# Tuning a Minibinder Against a Flavin Reductase

The target is flavin reductase from *Micromonospora krabiensis*.

Target sequence, possibly one domain of the protein: MVGPVPHTAQRPIWLCRECQEPWPCEPARLELQMQFRNGKASLAAYMAGYLTDAIGDMIKLLPDPNPAPDSQALFDRFIAWTNPSLHPDGGDR

Starting binder sequence: LKKLYKKLKKKLKKIAKSKKKSKKKRRLAKLFLEDLDLFEKFLAKVEGEDEGNVDVGNIEYGNPESYKGLSPMEALVVVAQRQIEKIDNFPN

Predicted complex (target, then binder):
Amino acid sequence: MVGPVPHTAQRPIWLCRECQEPWPCEPARLELQMQFRNGKASLAAYMAGYLTDAIGDMIKLLPDPNPAPDSQALFDRFIAWTNPSLHPDGGDR
Amino acid sequence: LKKLYKKLKKKLKKIAKSKKKSKKKRRLAKLFLEDLDLFEKFLAKVEGEDEGNVDVGNIEYGNPESYKGLSPMEALVVVAQRQIEKIDNFPN
Repeated sequence: MVGPVPHTAQRPIWLCRECQEPWPCEPARLELQMQFRNGKASLAAYMAGYLTDAIGDMIKLLPDPNPAPDSQALFDRFIAWTNPSLHPDGGDR
Repeated sequence: LKKLYKKLKKKLKKIAKSKKKSKKKRRLAKLFLEDLDLFEKFLAKVEGEDEGNVDVGNIEYGNPESYKGLSPMEALVVVAQRQIEKIDNFPN
């Protein structure tokens, strides 16, 4: 696609092709939330597939022995945003 | 489906400590188990969804439409299946 490039991951560095922020960037998160709407478990599982790929890429690239990837930080980056844990009081009206 | 998830998680635990697996595969299994523990806690907050009747064997990784309708337990199985597939296909 030419013109507005979708906010997709550039492997193995996992930066957004469009905005160069760590993927999933904010526009990618918004698009995915719209695509999955009320399917929070489905979206989380979909994103976990990418997290699995990202971990695989990191293990391929990291020297051995090395600091382990931060599992909580990666989970927060790829998964946790899919279920906003707190809504403003008016979030669900 | 809970029994299948426990079987898959047990397989990851065996890989994590297996001297027959490469060091990188053991490391993947350990990280994947950490992810599953986090994922279990995350999905507990999504309670109230009915269990779907989705065939977890028909999930097309990379195709969002194939994920539609997953229950939390189905999501756990799908993730664990993907993790094992990644390890199985991981270069030595």

All structures and effects on binding described here are computed, and none has been tested by experiment.

## Trial 1: L28M/E34D/L38M/F39V

On binder helix 2, L28 touches target I55 and I59, E34 hydrogen-bonds to target S71, and L38 meets target S71, Q72 and F75. Binder F39 spans target A44, A45, F75 and I79. In silico, the variant's affinity is on par with the starting design, which remains the parent sequence.

Binder D34 and M38 preserve their contacts, while M28 keeps only target I59 and V39 only target F75. The long reach of phenylalanine at position 39 appears dispensable.

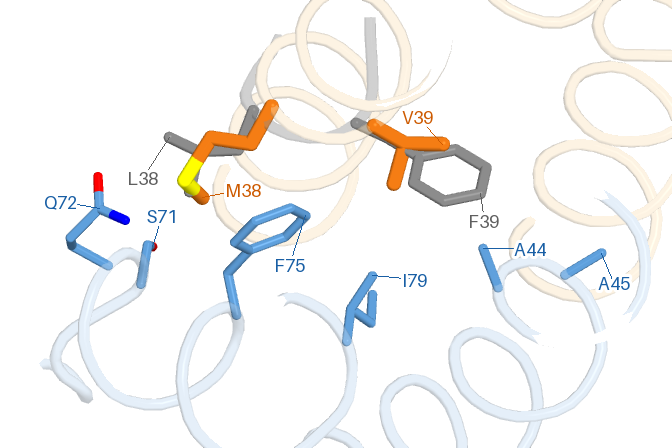
L38M and F39V, with old side chains in gray, new ones in orange, and target A44, A45, S71, Q72, F75 and I79 in blue. Only one of the repeated predictions is pictured each time, with dashes for its possible hydrogen bonds; the text counts only contacts that most of the models share.

## Trial 2: L28V/E34D/L70Q/K86D

Binder L28 and E34 change again, along with L70, which touches target S42. Binder K86 forms a salt bridge with target D53 but lies near the target's positive R11. As for this variant, it is predicted to bind about as well as before and is set aside.

Binder V28 loses target I55, and binder Q70 keeps the backbone hydrogen bond to target S42. The new D86 sits near target D53, probably exchanging one repulsion for another.

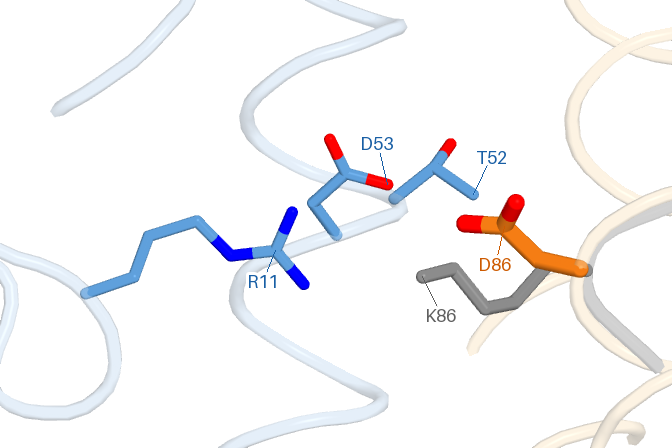
K86D beside target R11, T52 and D53.

## Trial 3: I15V/K68Y/K86V

Binder I15 has no lasting target contact, K68 grazes target S42, and K86 lies by target R11, T52 and D53. Binding-wise, the variant is predicted to be improved, and it becomes the parent sequence.

Binder V86 keeps target T52 without facing a like charge, a plausible advantage over both lysine and aspartate. Binder Y68 rests on target F36 and hydrogen-bonds to the backbone of target Q35, while binder Y61 gains target G49 and Y50. No single mutation can be credited.

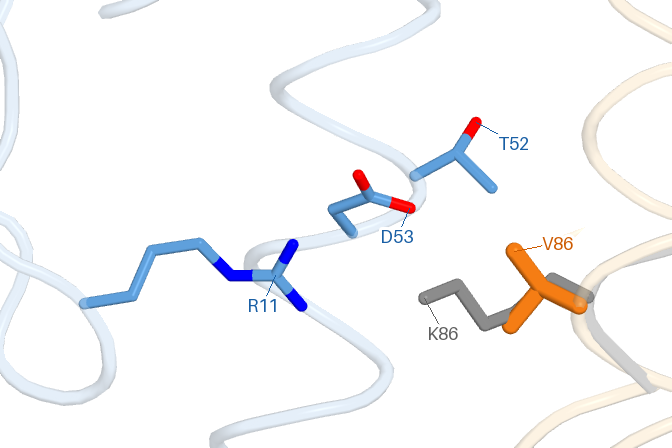
K86V beside target R11, T52 and D53.

## Trial 4: K24G/F39Y/R82W/F90Y

Binder K24 hydrogen-bonds to the target backbone at I59, K60 and L62, and binder R82 pairs with target D53. Binder F39 lies by target F75, and F90 by target I59 and K60. In silico, affinity declines relative to the parent sequence, which is retained.

Glycine forfeits the lysine's hydrogen bonds, and tryptophan trades the salt bridge for a hydrogen bond. These losses may outweigh the bonds both new tyrosines make to the target backbone.

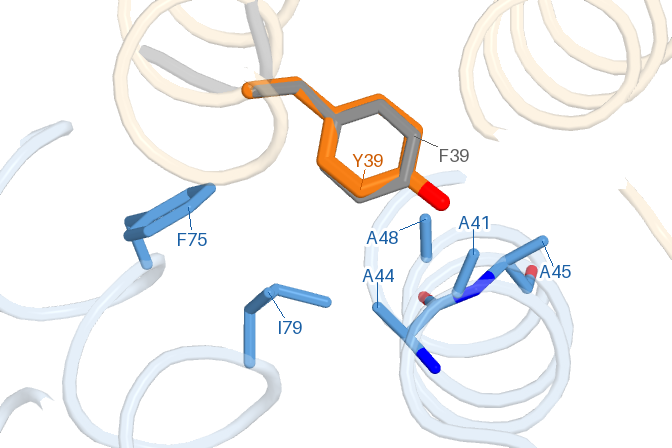
F39Y among target A44, A45, F75 and I79.

## Trial 5: D50K/Y68F/Q83N

Binder D50 skims target G39 and K40, Y68 engages target Q35 and F36, and Q83 touches target T52. As for these mutations, modeled binding ends up about the same, and none is kept.

Binder N83 hydrogen-bonds to target T52. Binder F68 still covers target F36 but loses the hydroxyl's bond, which seems either minor or compensated.

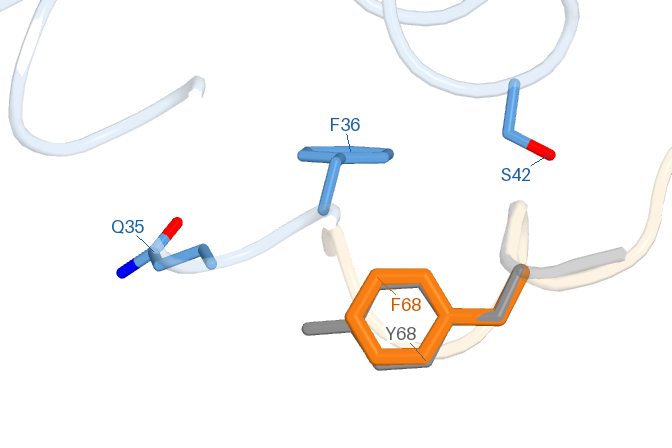
Y68F near target Q35, F36 and S42.

## Trial 6: F32W/F39L/Y68D

Three binder aromatics change: F32 on target T52 and I55, F39 in the patch around target F75, and Y68 on target F36. Binding-wise, the variant is predicted to be impaired and is dropped.

Binder W32 keeps both partners, L39 retains only target F75, and D68 leaves target Q35 and F36. Aspartate is probably a poor match for that aromatic surface, although the other mutations may contribute.

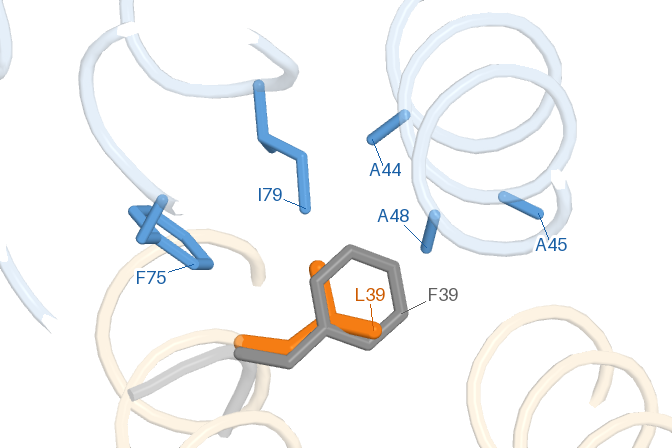
F39L among target A44, A45, F75 and I79.

## Trial 7: E34K/L38K/D50E/Y68K

Binder E34 bonds to target S71, and L38 lies on target S71, Q72 and F75. Binder D50 is peripheral, and Y68 covers target F36. In silico, affinity matches that of the parent sequence, which stays.

Binder K38 keeps the leucine's partners, presumably through its aliphatic stem, while K34 and K68 lose their predecessors' hydrogen bonds. Neither E34 nor Y68 of the binder looks essential.

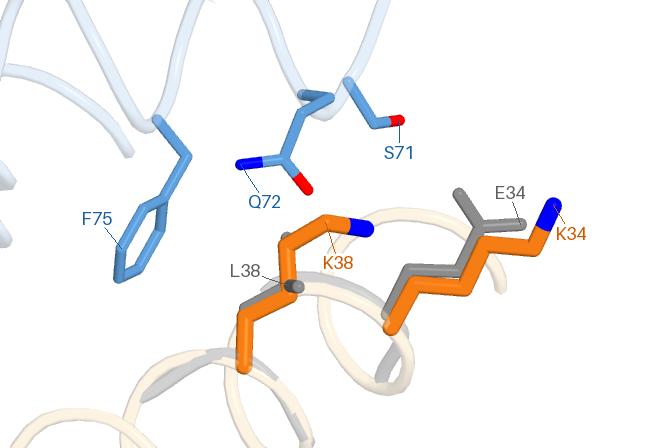
L38K and E34K by target S71, Q72 and F75.

## Trial 8: K23R/E34K/Y67F/Y68N

Binder K23 has no stable partner, and E34 bonds to target S71. Binder Y67 rests on target F36, A45 and Y46, with Y68 also on target F36. As for this set, the binder is expected to bind worse, so it is rejected.

Binder F67 preserves its contacts, but N68 leaves target Q35 and F36. Binder Y61 also exchanges target Y50 and D53 for other partners, and either change could be costly.

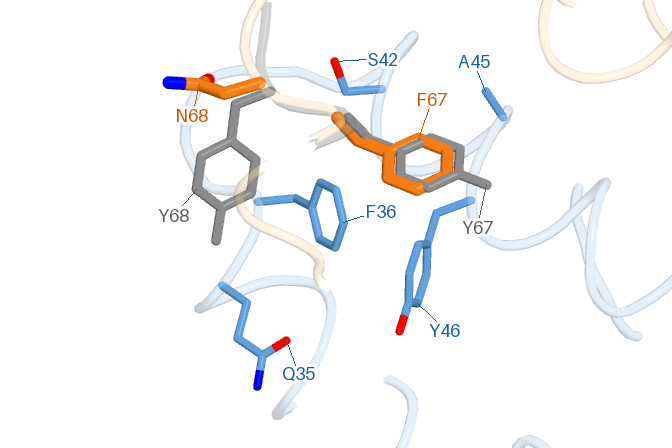
Y67F and Y68N near target Q35, F36, S42, A45 and Y46.

## Trial 9: V46F/Y68F/L70R/F90I

In the binder's loops, V46 grazes target K40, Y68 meets target F36, L70 meets target S42, and F90 covers target I59 and K60. Binding-wise, the modeled variant is impaired and is not kept.

Binder F46 gains packing on target K40, A41 and N83. However, binder I90 hardly reaches the target and K24 loses hydrogen bonds, suggesting a weakened hold around target I59.

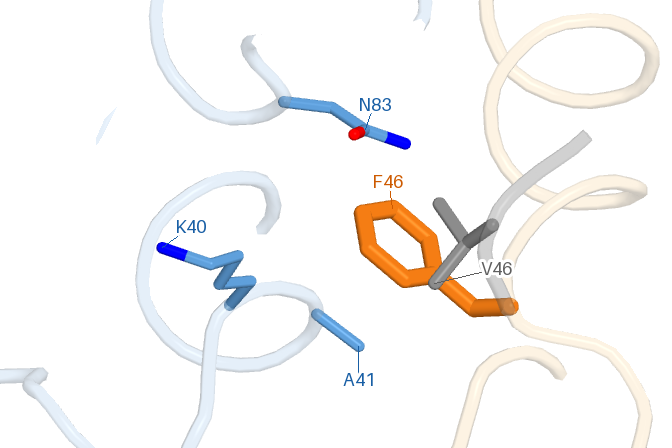
V46F beside target K40, A41 and N83.

## Trial 10: L38F/L70W/Q83K

Binder L38 touches target S71, Q72 and F75, while L70 touches target S42 and Q83 target T52. In silico, affinity falls below that of the parent sequence, which stands.

Binder F38 keeps its partners, W70 packs against target A45, and K83 bonds to target T52. These contacts do not explain the decline, though binder Y61's withdrawal from target G49 and Y50 may contribute.

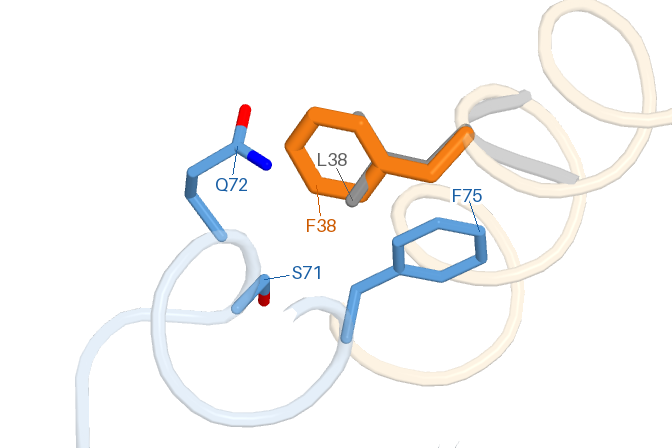
L38F against target S71, Q72 and F75.

## Trial 11: E34K/D35T/L38K

Binder E34 and L38 both contact target S71, while D35 only brushes target L51 and nearby residues. As for this trio, predicted binding is about as before, and the parent sequence stays.

Binder K34 loses the bond to target S71, K38 adds one to target Q72, and T35 remains marginal. This stretch seems tolerant of added positive charge.

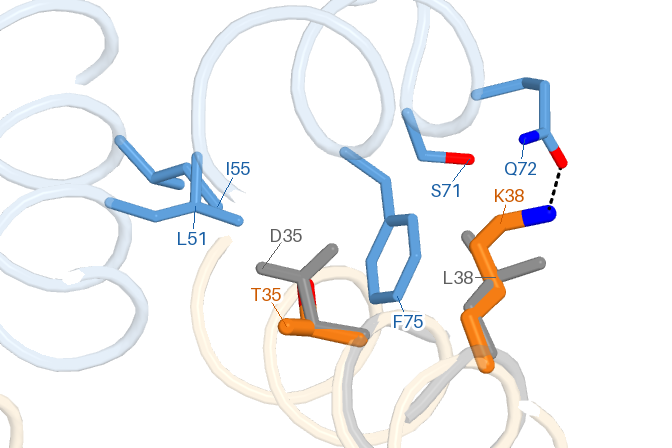
L38K and D35T near target L51, I55, S71, Q72 and F75.

## Trial 12: R27K/G62L/P64Q/Y68M

Binder R27 forms a salt bridge with target D64, and G62 skims target Y46 and Y50. Binder P64 and Y68 engage target Q35 and F36. Binding-wise, the variant is computed to be essentially unchanged and is not adopted.

Binder L62 gains packing and backbone hydrogen bonds with target Y46 and Y50, and Q64 bonds to target Q35. Losing the salt bridge and some packing by binder Y61 may cancel these gains.

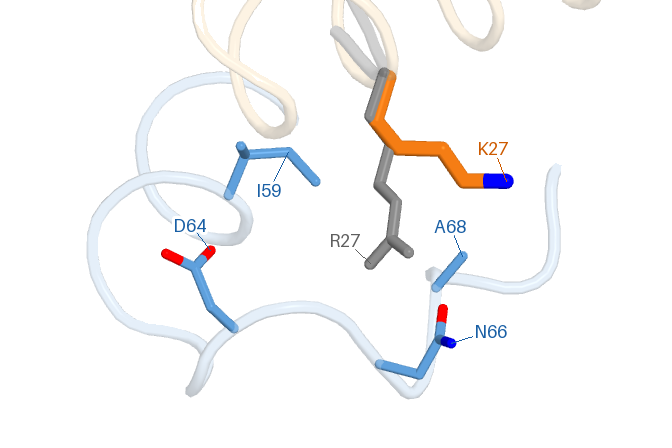
R27K near target I59, D64, N66 and A68.

## Trial 13: F32M/Y67T/G69L/S71F

Binder F32 lies on target T52 and I55, and binder S71 grazes target A41. The backbones of binder Y67 and G69 bond to target S42, and the tyrosine ring covers target F36, A45 and Y46. In silico, affinity declines, and the variant is discarded.

None of the new residues makes a firm contact. Losing both the loop's aromatic packing and those backbone bonds is a likely cause.

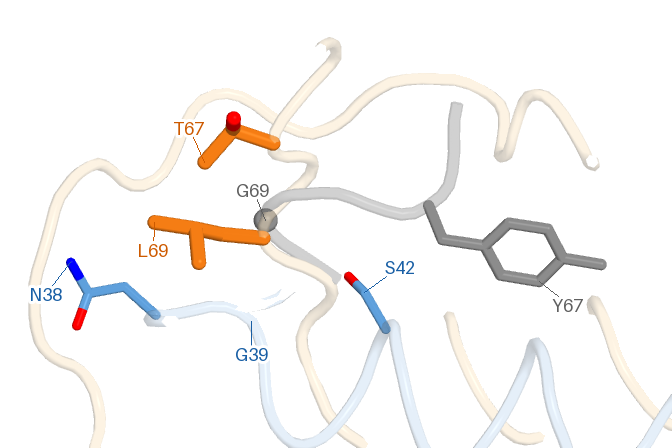
Y67T and G69L near target N38, G39 and S42, with the old binder superposed on the new pose.

## Trial 14: L31M/F32L/F39L/R82K

Binder L31 touches target I55, I59 and P69, F32 touches target T52 and I55, and F39 fills the patch around target F75. Binder R82 pairs with target D53. As for this combination, it is predicted to bind better and becomes the parent sequence.

Binder K82 keeps the salt bridge and adds target G49. Binder M31 loses target I59, L32 keeps only target T52, and L39 only target F75. The contacts do not readily explain the gain, but smaller side chains may let the helix seat more comfortably.

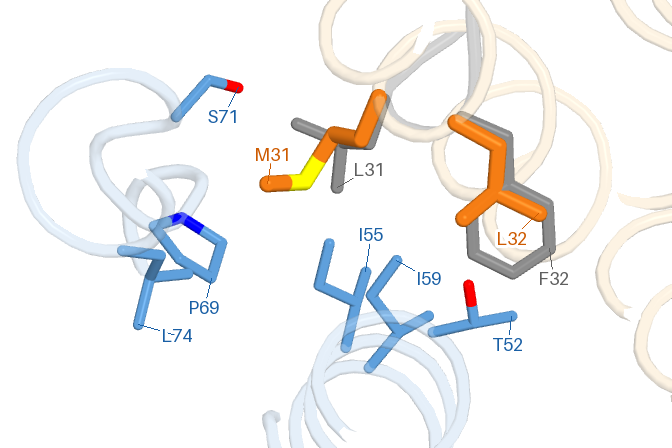
L31M and F32L near target T52, I55, I59 and P69.

## Trial 15: F42N/Y67W/K82T/Q83T

Binder F42 nestles among target A44, F75, I79, A80 and N83. Binder Y67 covers target F36, K82 pairs with target D53, and Q83 touches target T52. Binding-wise, the variant is predicted to be severely impaired and is rejected.

Binder W67 and T83 preserve their contacts, but N42 retains only target F75, and threonine at binder position 82 cannot form the salt bridge. Those two losses probably dominate.

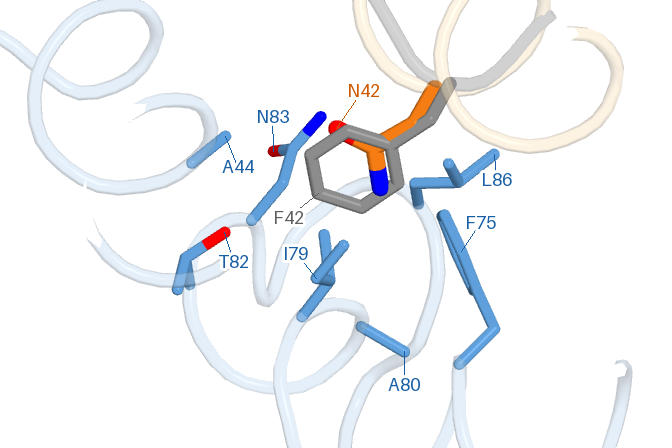
F42N among target A44, F75, I79, A80 and N83.

## Trial 16: Y68H/A75M/K82H/P91Y

Binder Y68 rests on target F36, A75 abuts target A41, K82 pairs with target D53, and P91 grazes target K60. In silico, affinity drops far below that of the parent sequence, which is retained.

Binder H82 reduces the salt bridge to a hydrogen bond, and H68 leaves target F36. Binder M75 extends to target S42, which loses its bonds to the backbone of binder G69 and L70. The bulkier methionine may be displacing this loop.

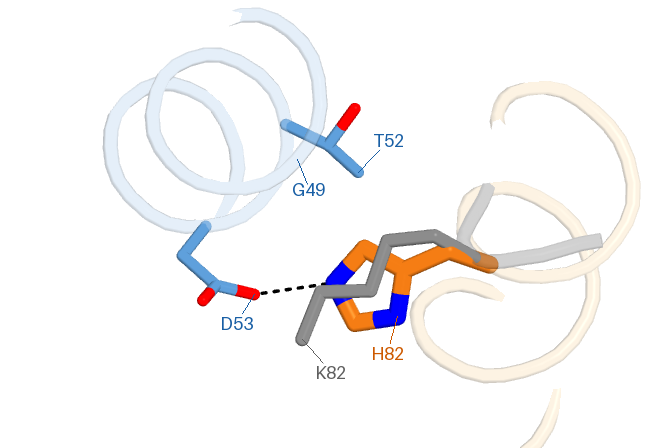
K82H beside target G49, T52 and D53.

## Trial 17: D35T/V46I/P72K

Binder D35 touches target L51, V46 touches target K40, and P72 skims target A41. As for these changes, expected binding stays about level, and they are not carried forward.

Binder T35 and I46 keep the same partners, and K72 has no lasting one, consistent with a largely undisturbed interface.

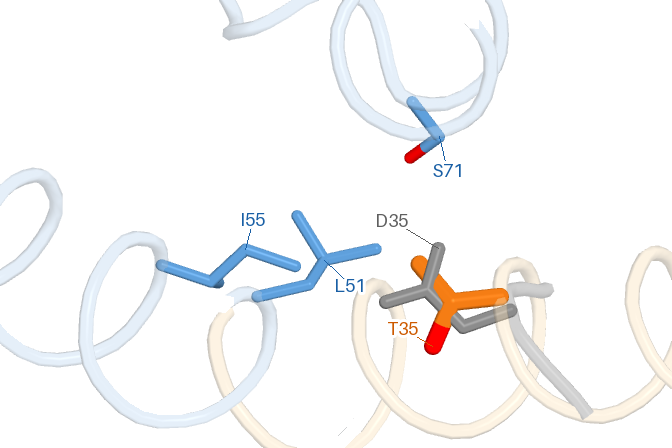
D35T near target L51, I55 and S71.

## Trial 18: R27L/L28F/F42H/P72K

Binder R27 touches target A68, and L28 lies on target I55, G56 and I59. Binder F42 occupies the site around target I79, and P72 skims target A41. Binding-wise, the variant is predicted to be improved and becomes the parent sequence.

Binder L27 joins F28 on target I59, while K72 stays marginal. Binder H42 keeps most of the ring's packing and adds a hydrogen bond to target T82. Fuller hydrophobic cover and the new bond may both help, though neither is tested alone.

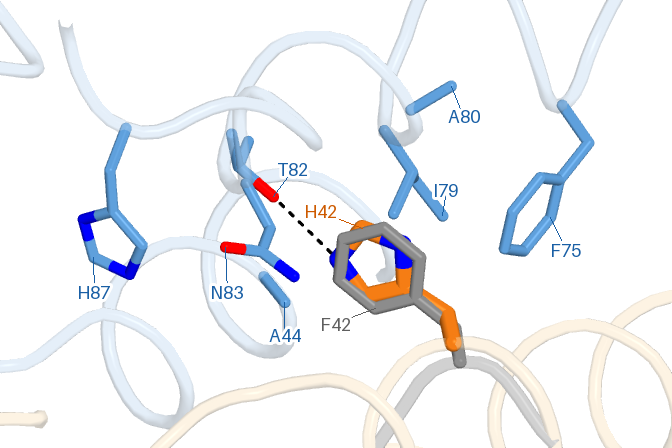
F42H among target F75, I79, A80, T82 and N83.

## The final design and the target's preferences

The best design is that of trial 18, which also carries the mutations of trials 3 and 14. It is predicted to bind far better than the starting binder, and its interface is modeled with confidence.

Final sequence: LKKLYKKLKKKLKKVAKSKKKSKKKRLFAKMLLEDLDLLEKHLAKVEGEDEGNVDVGNIEYGNPESYYGLSKMEALVVVAQKQIEVIDNFPN

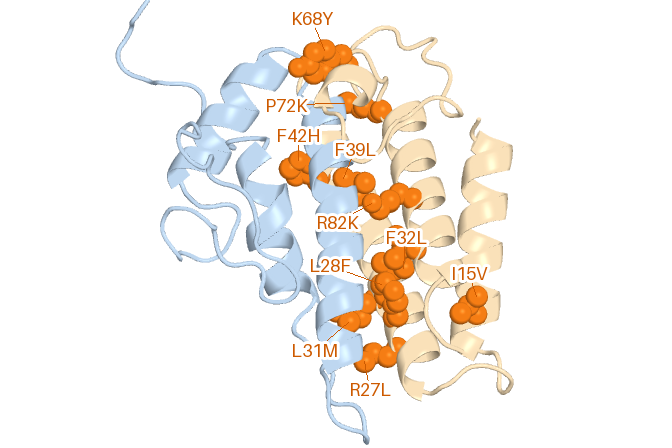
The final complex, with the target in pale blue, the binder in pale orange, and side chains that differ from the start as orange spheres.

Because the mutations come in groups, preferences at single positions are inferences. Along binder helix 2, the predictions favor hydrophobic side chains at 27, 28 and 31 over the target's I55 and I59 patch, and a ring at 42 against target F75 and I79, where histidine can also bond to target T82. Leucine suffices at binder 32 and 39, and positions 34, 35 and 38 tolerate changes of charge. A lysine at binder 24 and an aromatic at 90 complete the hold around target I59 and K60.

In the binder's central loop, the predictions favor an aromatic at 67 against target F36 and Y46, with the backbone bonds to target S42 intact. On binder helix 3, they favor a small residue at 75, a positive one at 82 to pair with target D53, and an uncharged one at 86.

They disfavor stripping the side chain from binder 24, removing the ring at 42, 67 or 90, crowding the loop at target S42, and breaking binder position 82's salt bridge with target D53.